A phenylalanine on a β-strand lay at the center of the site on the target, a CAT RNA-binding domain-containing protein from Streptococcaceae. All structures and binding effects were computed, and none was measured.

Target sequence: MQISKILNNNVVITEKDQAEVVAMGRGLAFGKKIGDQIAVDKIEKFYTLKGDESSRVDELYDELSFNA

Starting nanobody, numbered sequentially along the chain: QVQLQESGGGLVQAGGSLRLSCAASGNTSSIIFMGWYRQAPGKERELVASIWSNGSIDYADSVKGRFTISRDNAKNTVYLQMNSLKPEDTAVYYCAALVIPSSSRSGRLLNVKFYWGQGTQVTVSS

Co-folded model of the target and the binder:
Amino acid sequence: MQISKILNNNVVITEKDQAEVVAMGRGLAFGKKIGDQIAVDKIEKFYTLKGDESSRVDELYDELSFNA
Amino acid sequence: QVQLQESGGGLVQAGGSLRLSCAASGNTSSIIFMGWYRQAPGKERELVASIWSNGSIDYADSVKGRFTISRDNAKNTVYLQMNSLKPEDTAVYYCAALVIPSSSRSGRLLNVKFYWGQGTQVTVSS
Repeated sequence: MQISKILNNNVVITEKDQAEVVAMGRGLAFGKKIGDQIAVDKIEKFYTLKGDESSRVDELYDELSFNA
Repeated sequence: QVQLQESGGGLVQAGGSLRLSCAASGNTSSIIFMGWYRQAPGKERELVASIWSNGSIDYADSVKGRFTISRDNAKNTVYLQMNSLKPEDTAVYYCAALVIPSSSRSGRLLNVKFYWGQGTQVTVSS
């Protein structure tokens, strides 16, 4: 998962499965640049940018988890 | 509540191979990422290899072509096959996982939690 935009030291935009996702966490972007891998150990929240909230949140959760 | 148990570390001669295993237990159905990190003495901990639940795999440039991460979904276990080992690969290797607790789903927002294993020593002699 690579950084596609840096909004501030704590917030980045990334792409996953052709969807934009906001990743948030304290110091998440510190020392990072666009194209770098996200510091996964600093992620506290994911936030979806587009789509039907109830349906797309469930789809994103299923795609992000190992749950079959 | 996820527990991670590493195994497979040890002492190996340069050019040799080791295979690390990381078994996850507890609420493993909510794991979305598993990875291997390493920390050499006096160095910062670095991501070595990772696999996302969708199958996306990433490697550090220093290990590409030598290390391979794989996943056994039936056992919630990830492996790190380390070939052509060098003395500079000497480090404590940590398994890690990113988890979405089932209670964190609210609209567009997903809260997550990151877990570390205890680590396993890999020592590569010249």

The binder's CDR3 ran along the strand carrying that residue, F46, with binder R108, L110 and V112 hydrogen-bonding backbone to backbone with target T48, F46 and E44. Binder F33, W52, L98 and F114 surrounded target V40, while parts of all three CDRs met the target's C-terminal segment. This design was the first reference, the running best on which each mutant was built and against which it was compared.

F33L/S53H ranked far lower. In the reference, binder F33 (CDR1) rested on target V40, and S53 (CDR2) hydrogen-bonded to the target backbone at E63–S65. Histidine may have been too bulky there, but the mutant could not be placed reliably.

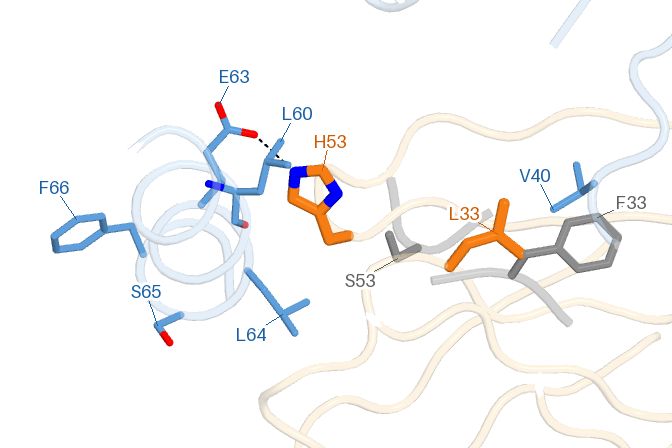
F33L/S53H near target V40 and E63–F66, with old side chains gray, new ones orange and target residues blue. Throughout, dashed lines are the polar contacts of just the one model drawn; some don't hold up in repeat predictions, and the text doesn't count them.

L110K/F114Y was predicted to bind more weakly, and its position on the target was uncertain. In CDR3, L110 had lain against target F46, and F114 against V40 and D41. Both swaps added polarity to nonpolar side chains, a plausible cost.

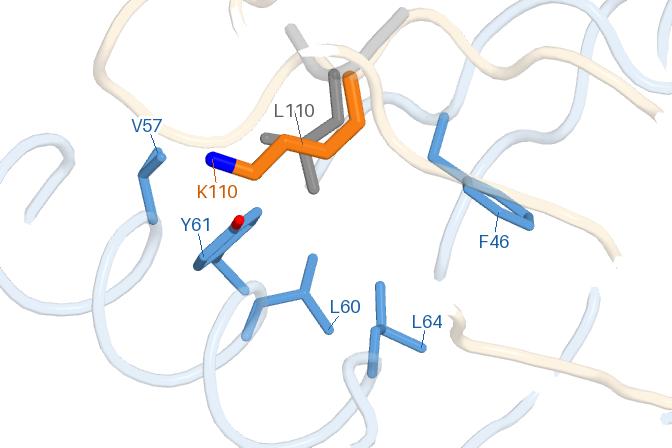
L110K, laid onto the earlier pose, near target F46, Y61 and L64.

S29N/L98D was computed to be strongly unfavorable, with no dependable complex. Binder S29 (CDR1) had only grazed target S65 and F66, whereas L98 (CDR3) had covered V40. Aspartate would put a charge beside that valine and near acidic D41, probably the more damaging change.

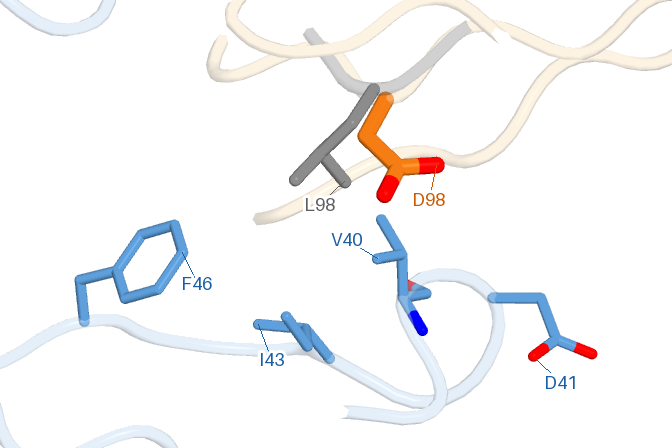
L98D, laid onto the earlier pose, near target V40, D41 and F46.

S53H/I100F was expected to hurt. It removed the serine hydroxyl again and enlarged binder I100 (CDR3), which had touched target Y61 and L64. Crowding was possible, but the binding mode was too uncertain to tell.

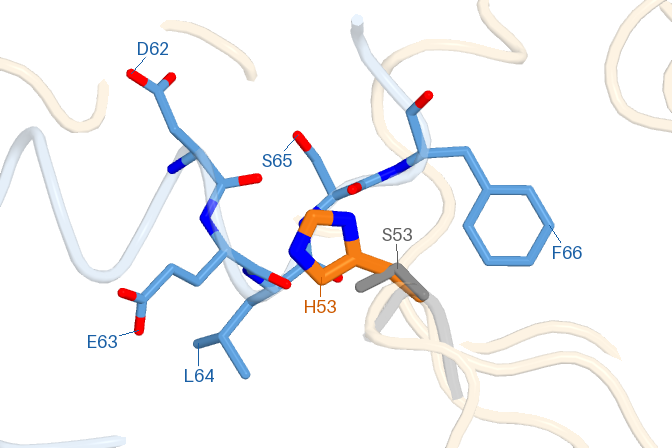
S53H, laid onto the earlier pose, beside target D62–F66.

S30R/L110F ranked higher and became the reference. Binder position 30 (CDR1) had no stable contact before or after. F110 kept the backbone bond and side-chain contact with target F46, now ring against ring. The binder shifted, and its R108 gained a bond to the target T48 backbone while approaching the like-charged K50. The shift or the aromatic pairing may have contributed.

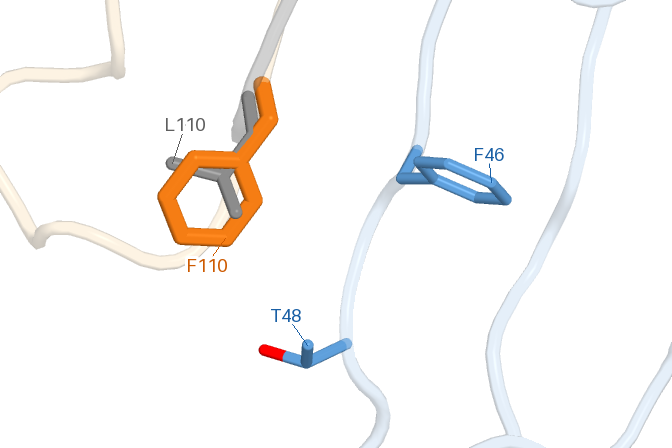
L110F near target F46 and T48, with the old binder laid onto the new pose.

F33Y/P101I was predicted to bind more tightly and was carried forward. Binder Y33 sat on target V40 as phenylalanine had, and position 101 (CDR3) formed no lasting contact either way. Binder L109 left target K45, and W116 left D41, so the contacts did not explain the gain.

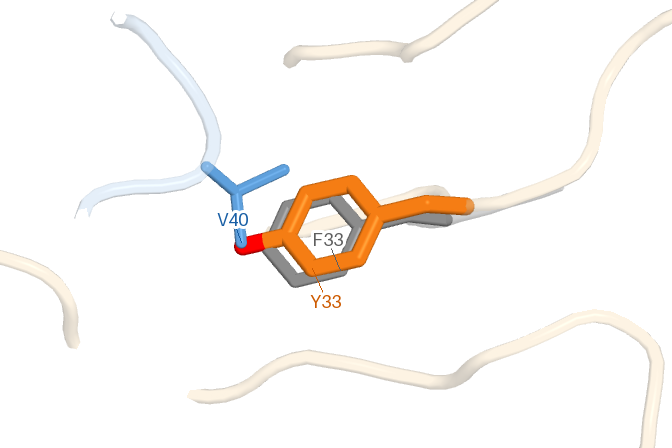
F33Y beside target V40.

For N54L/F114L, the computed effect was unfavorable. Leucine could not reproduce the hydrogen bond from binder N54 (CDR2) to target D17, and L114 met V40 and D41 with a smaller side chain. The binder moved, bringing L98 onto target F46 and L109 onto K45, apparently without making up the loss.

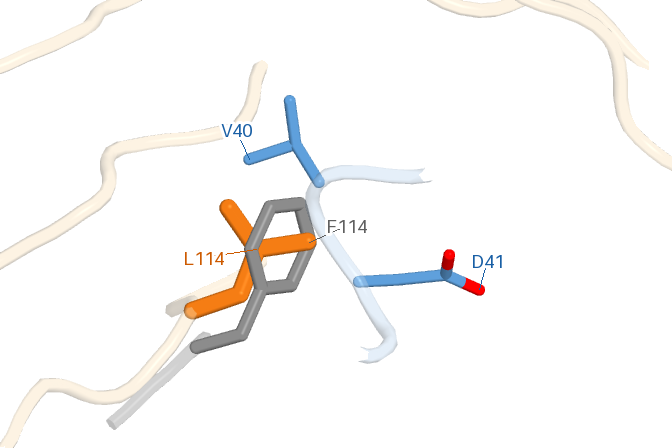
F114L beside target V40 and D41.

Y33K/F110Y was predicted to bind much more weakly. Binder K33 still reached target V40, and Y110 retained its contacts with F46. The cost may have come from placing a charge and a hydroxyl by these nonpolar side chains.

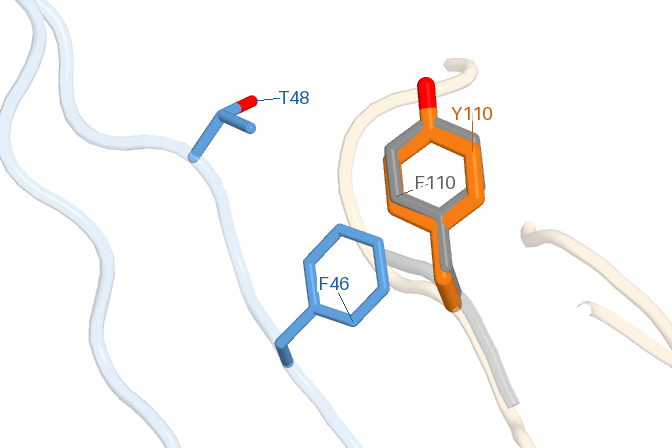
F110Y near target F46 and T48.

L98F/R108W/F110G ranked far lower and gave no trustworthy complex. Binder R108 (CDR3) had formed a salt bridge with target E53 and a hydrogen bond with Y47, and tryptophan could not supply its charge. The other swaps added bulk beside target V40 and removed the ring against F46.

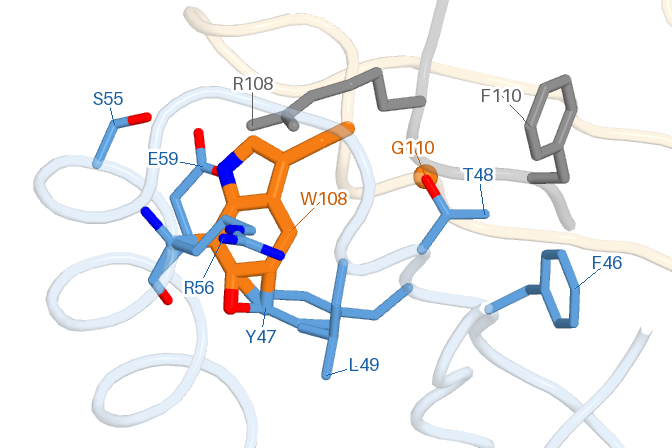
R108W/F110G near target F46–L49, R56 and E59.

N111K/F114Y was expected to hurt, although binder position 111 (CDR3) still touched target K45, and position 114 still touched V40 and D41. Repulsion between the lysines was one possibility. The tyrosine, present in an earlier lower-ranked mutant, was another.

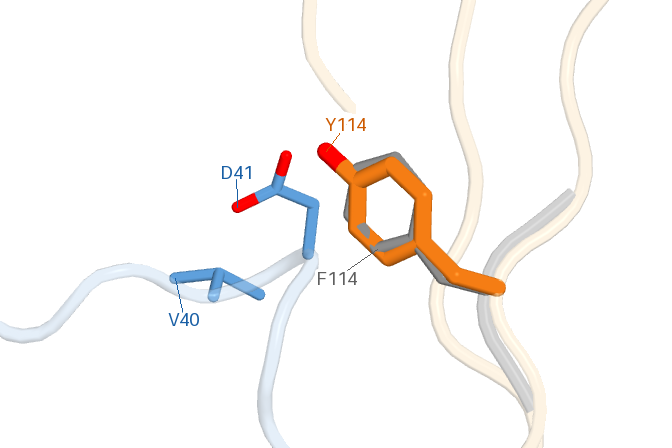
F114Y beside target V40 and D41.

L98A/L109V/F110G was computed to be unfavorable. Binder A98 scarcely reached target V40, V109 stayed on Y47, and G110 kept only the backbone bond to F46. Binder I32 also left target F46, and V112 lost its packing on E44. Shortening these side chains probably left too little nonpolar surface buried.

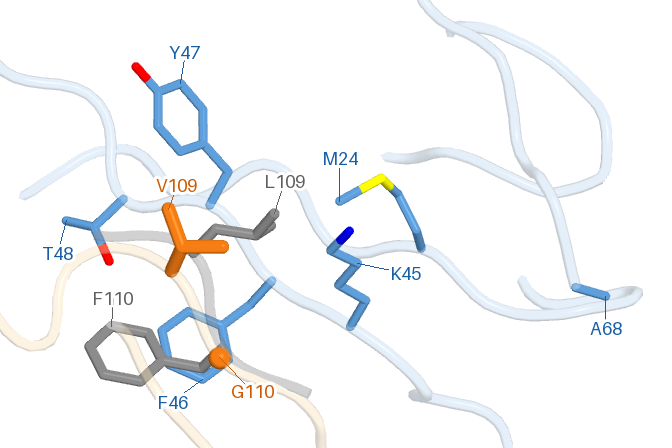
L109V/F110G near target K45–T48.

With I32F/Y33I, predicted binding was much weaker. Binder F32 (CDR1) remained on target F46, but I33 and W52 both lost V40, and N54 lost D17. New polar links, from binder S56, D58 and R108 to target D17, K16 and E59 respectively, did not appear to compensate for uncovering the valine.

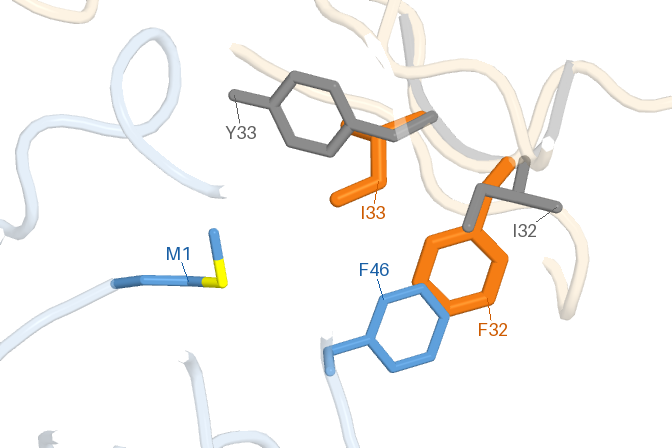
I32F/Y33I near target M1 and F46, with the old binder laid onto the new pose.

Y33F/D58Y/F110L ranked higher and became the reference. Binder D58 (CDR2) had just brushed target M1, whereas Y58 lay against Q37, an added contact that may have driven the gain. The other swaps restored starting residues, with F33 still on target V40 and L110 holding F46 through the backbone alone. Binder L98 replaced I32 against the F46 side chain.

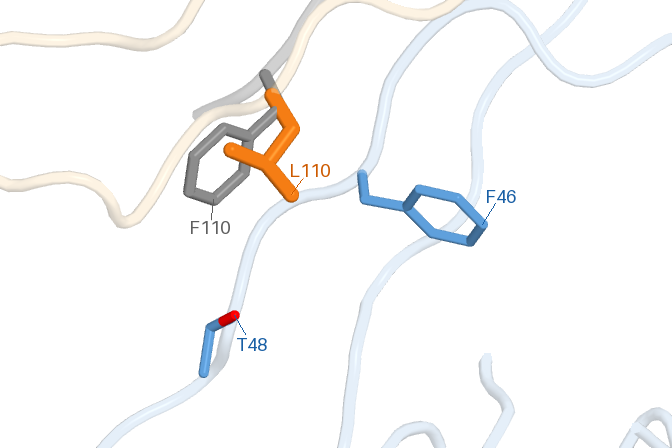
F110L near target F46 and T48.

R108N/L109I was predicted to bind more weakly. Binder N108 kept only the backbone pairing with target T48, giving up the E53 salt bridge and the contacts with Y47 and K50. Binder I109 held target Y47 but lost K45. The arginine's long reach and charge were probably the larger loss.

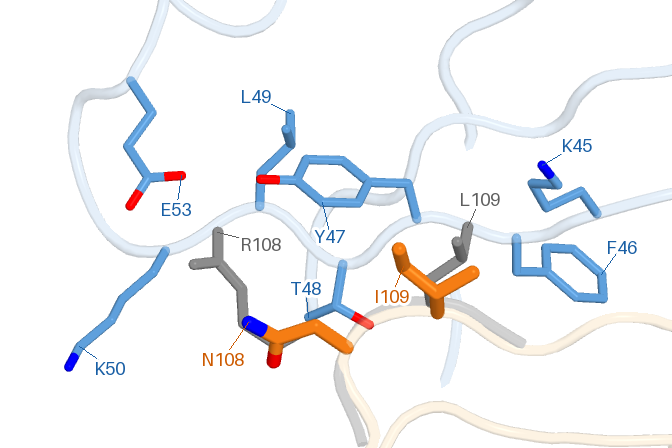
R108N/L109I near target K45–K50 and E53.

L110Y/V112A/F114M ranked lower. Binder Y110 gained packing on target F46, and M114 stayed on V40 and D41, but A112 lost valine's packing on I43 and E44. Binder I32 and I100 displaced L98 at target F46, and framework Y37 reached target D41. These additions apparently did not offset the smaller side chains at 112 and 114.

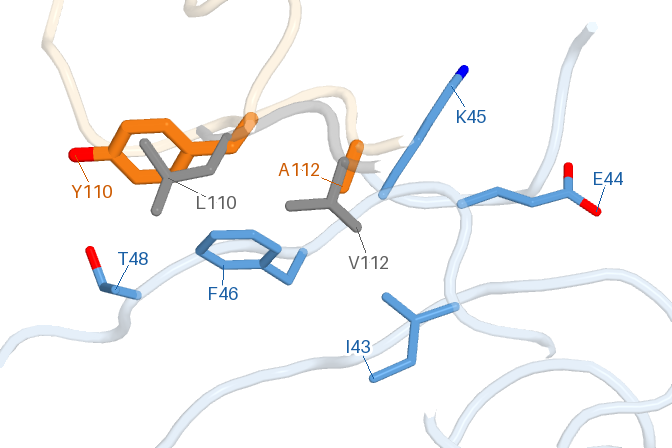
V112A/L110Y near target I43–F46 and T48.

L98M/R108L/F114D was expected to hurt severely, and no reliable placement emerged. It altered the leucine spanning target V40 and F46, removed the arginine paired with E53, and put an acid where phenylalanine had met V40 and D41. Repulsion from D41 plausibly compounded the lost salt bridge.

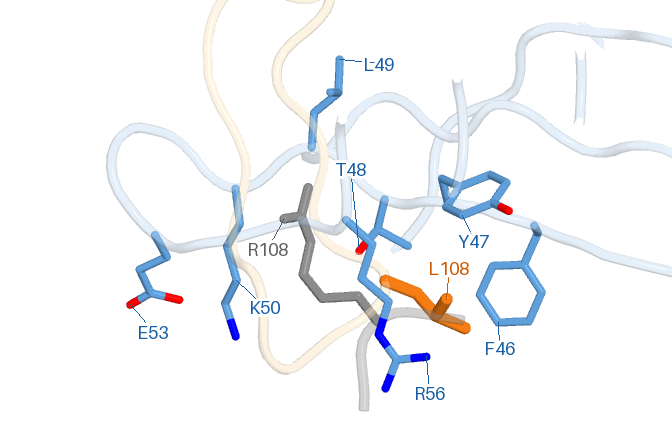
R108L near target Y47, K50 and E53.

Y58R/N111T was computed to be about neutral, and the reference was kept. Binder R58 stayed against target Q37 and added a hydrogen bond to it, while T111 gave up asparagine's bond to K45 and only skimmed the strand. The effects may have cancelled.

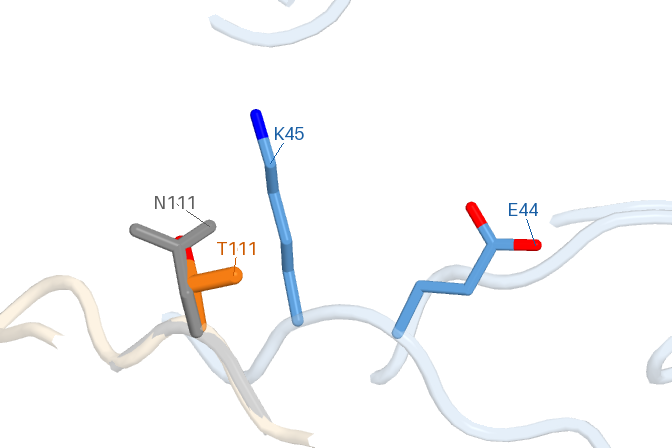
N111T beside target E44 and K45.

The best design overall was the Y33F/D58Y/F110L mutant, which differed from the start by S30R/D58Y/P101I and ranked far above it. Its interface was modelled with confidence and no longer included the starting contacts with target Y61–F66.

Final sequence: QVQLQESGGGLVQAGGSLRLSCAASGNTSRIIFMGWYRQAPGKERELVASIWSNGSIYYADSVKGRFTISRDNAKNTVYLQMNSLKPEDTAVYYCAALVIISSSRSGRLLNVKFYWGQGTQVTVSS

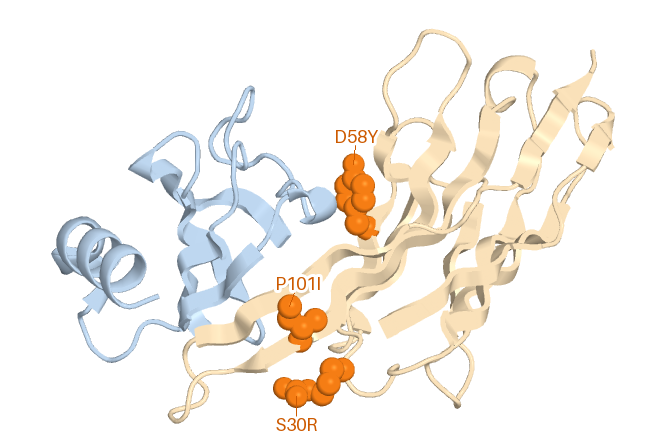
The final complex, with the target pale blue, the binder pale orange and side chains that differ from the start as orange spheres.

The predictions favored a binder that paired its CDR3 backbone with target E44, F46 and T48 and enclosed V40 in nonpolar side chains. Around V40, they favored phenylalanine or tyrosine at binder position 33, leucine at 98 and phenylalanine at 114, alongside the untested W52. Along the strand, they favored arginine at 108 to reach target Y47 and E53, leucine at 109, leucine or phenylalanine at 110, and valine at 112. At the edges, binder N54 supplied a hydrogen bond to target D17, and a long side chain at 58, tyrosine or possibly arginine, suited Q37.

The changes to avoid, by these predictions, were charges beside target V40 or F46, smaller side chains around V40 or at binder 112, and loss of binder R108. Because swaps were always tested in combination, each single-position preference remained an inference.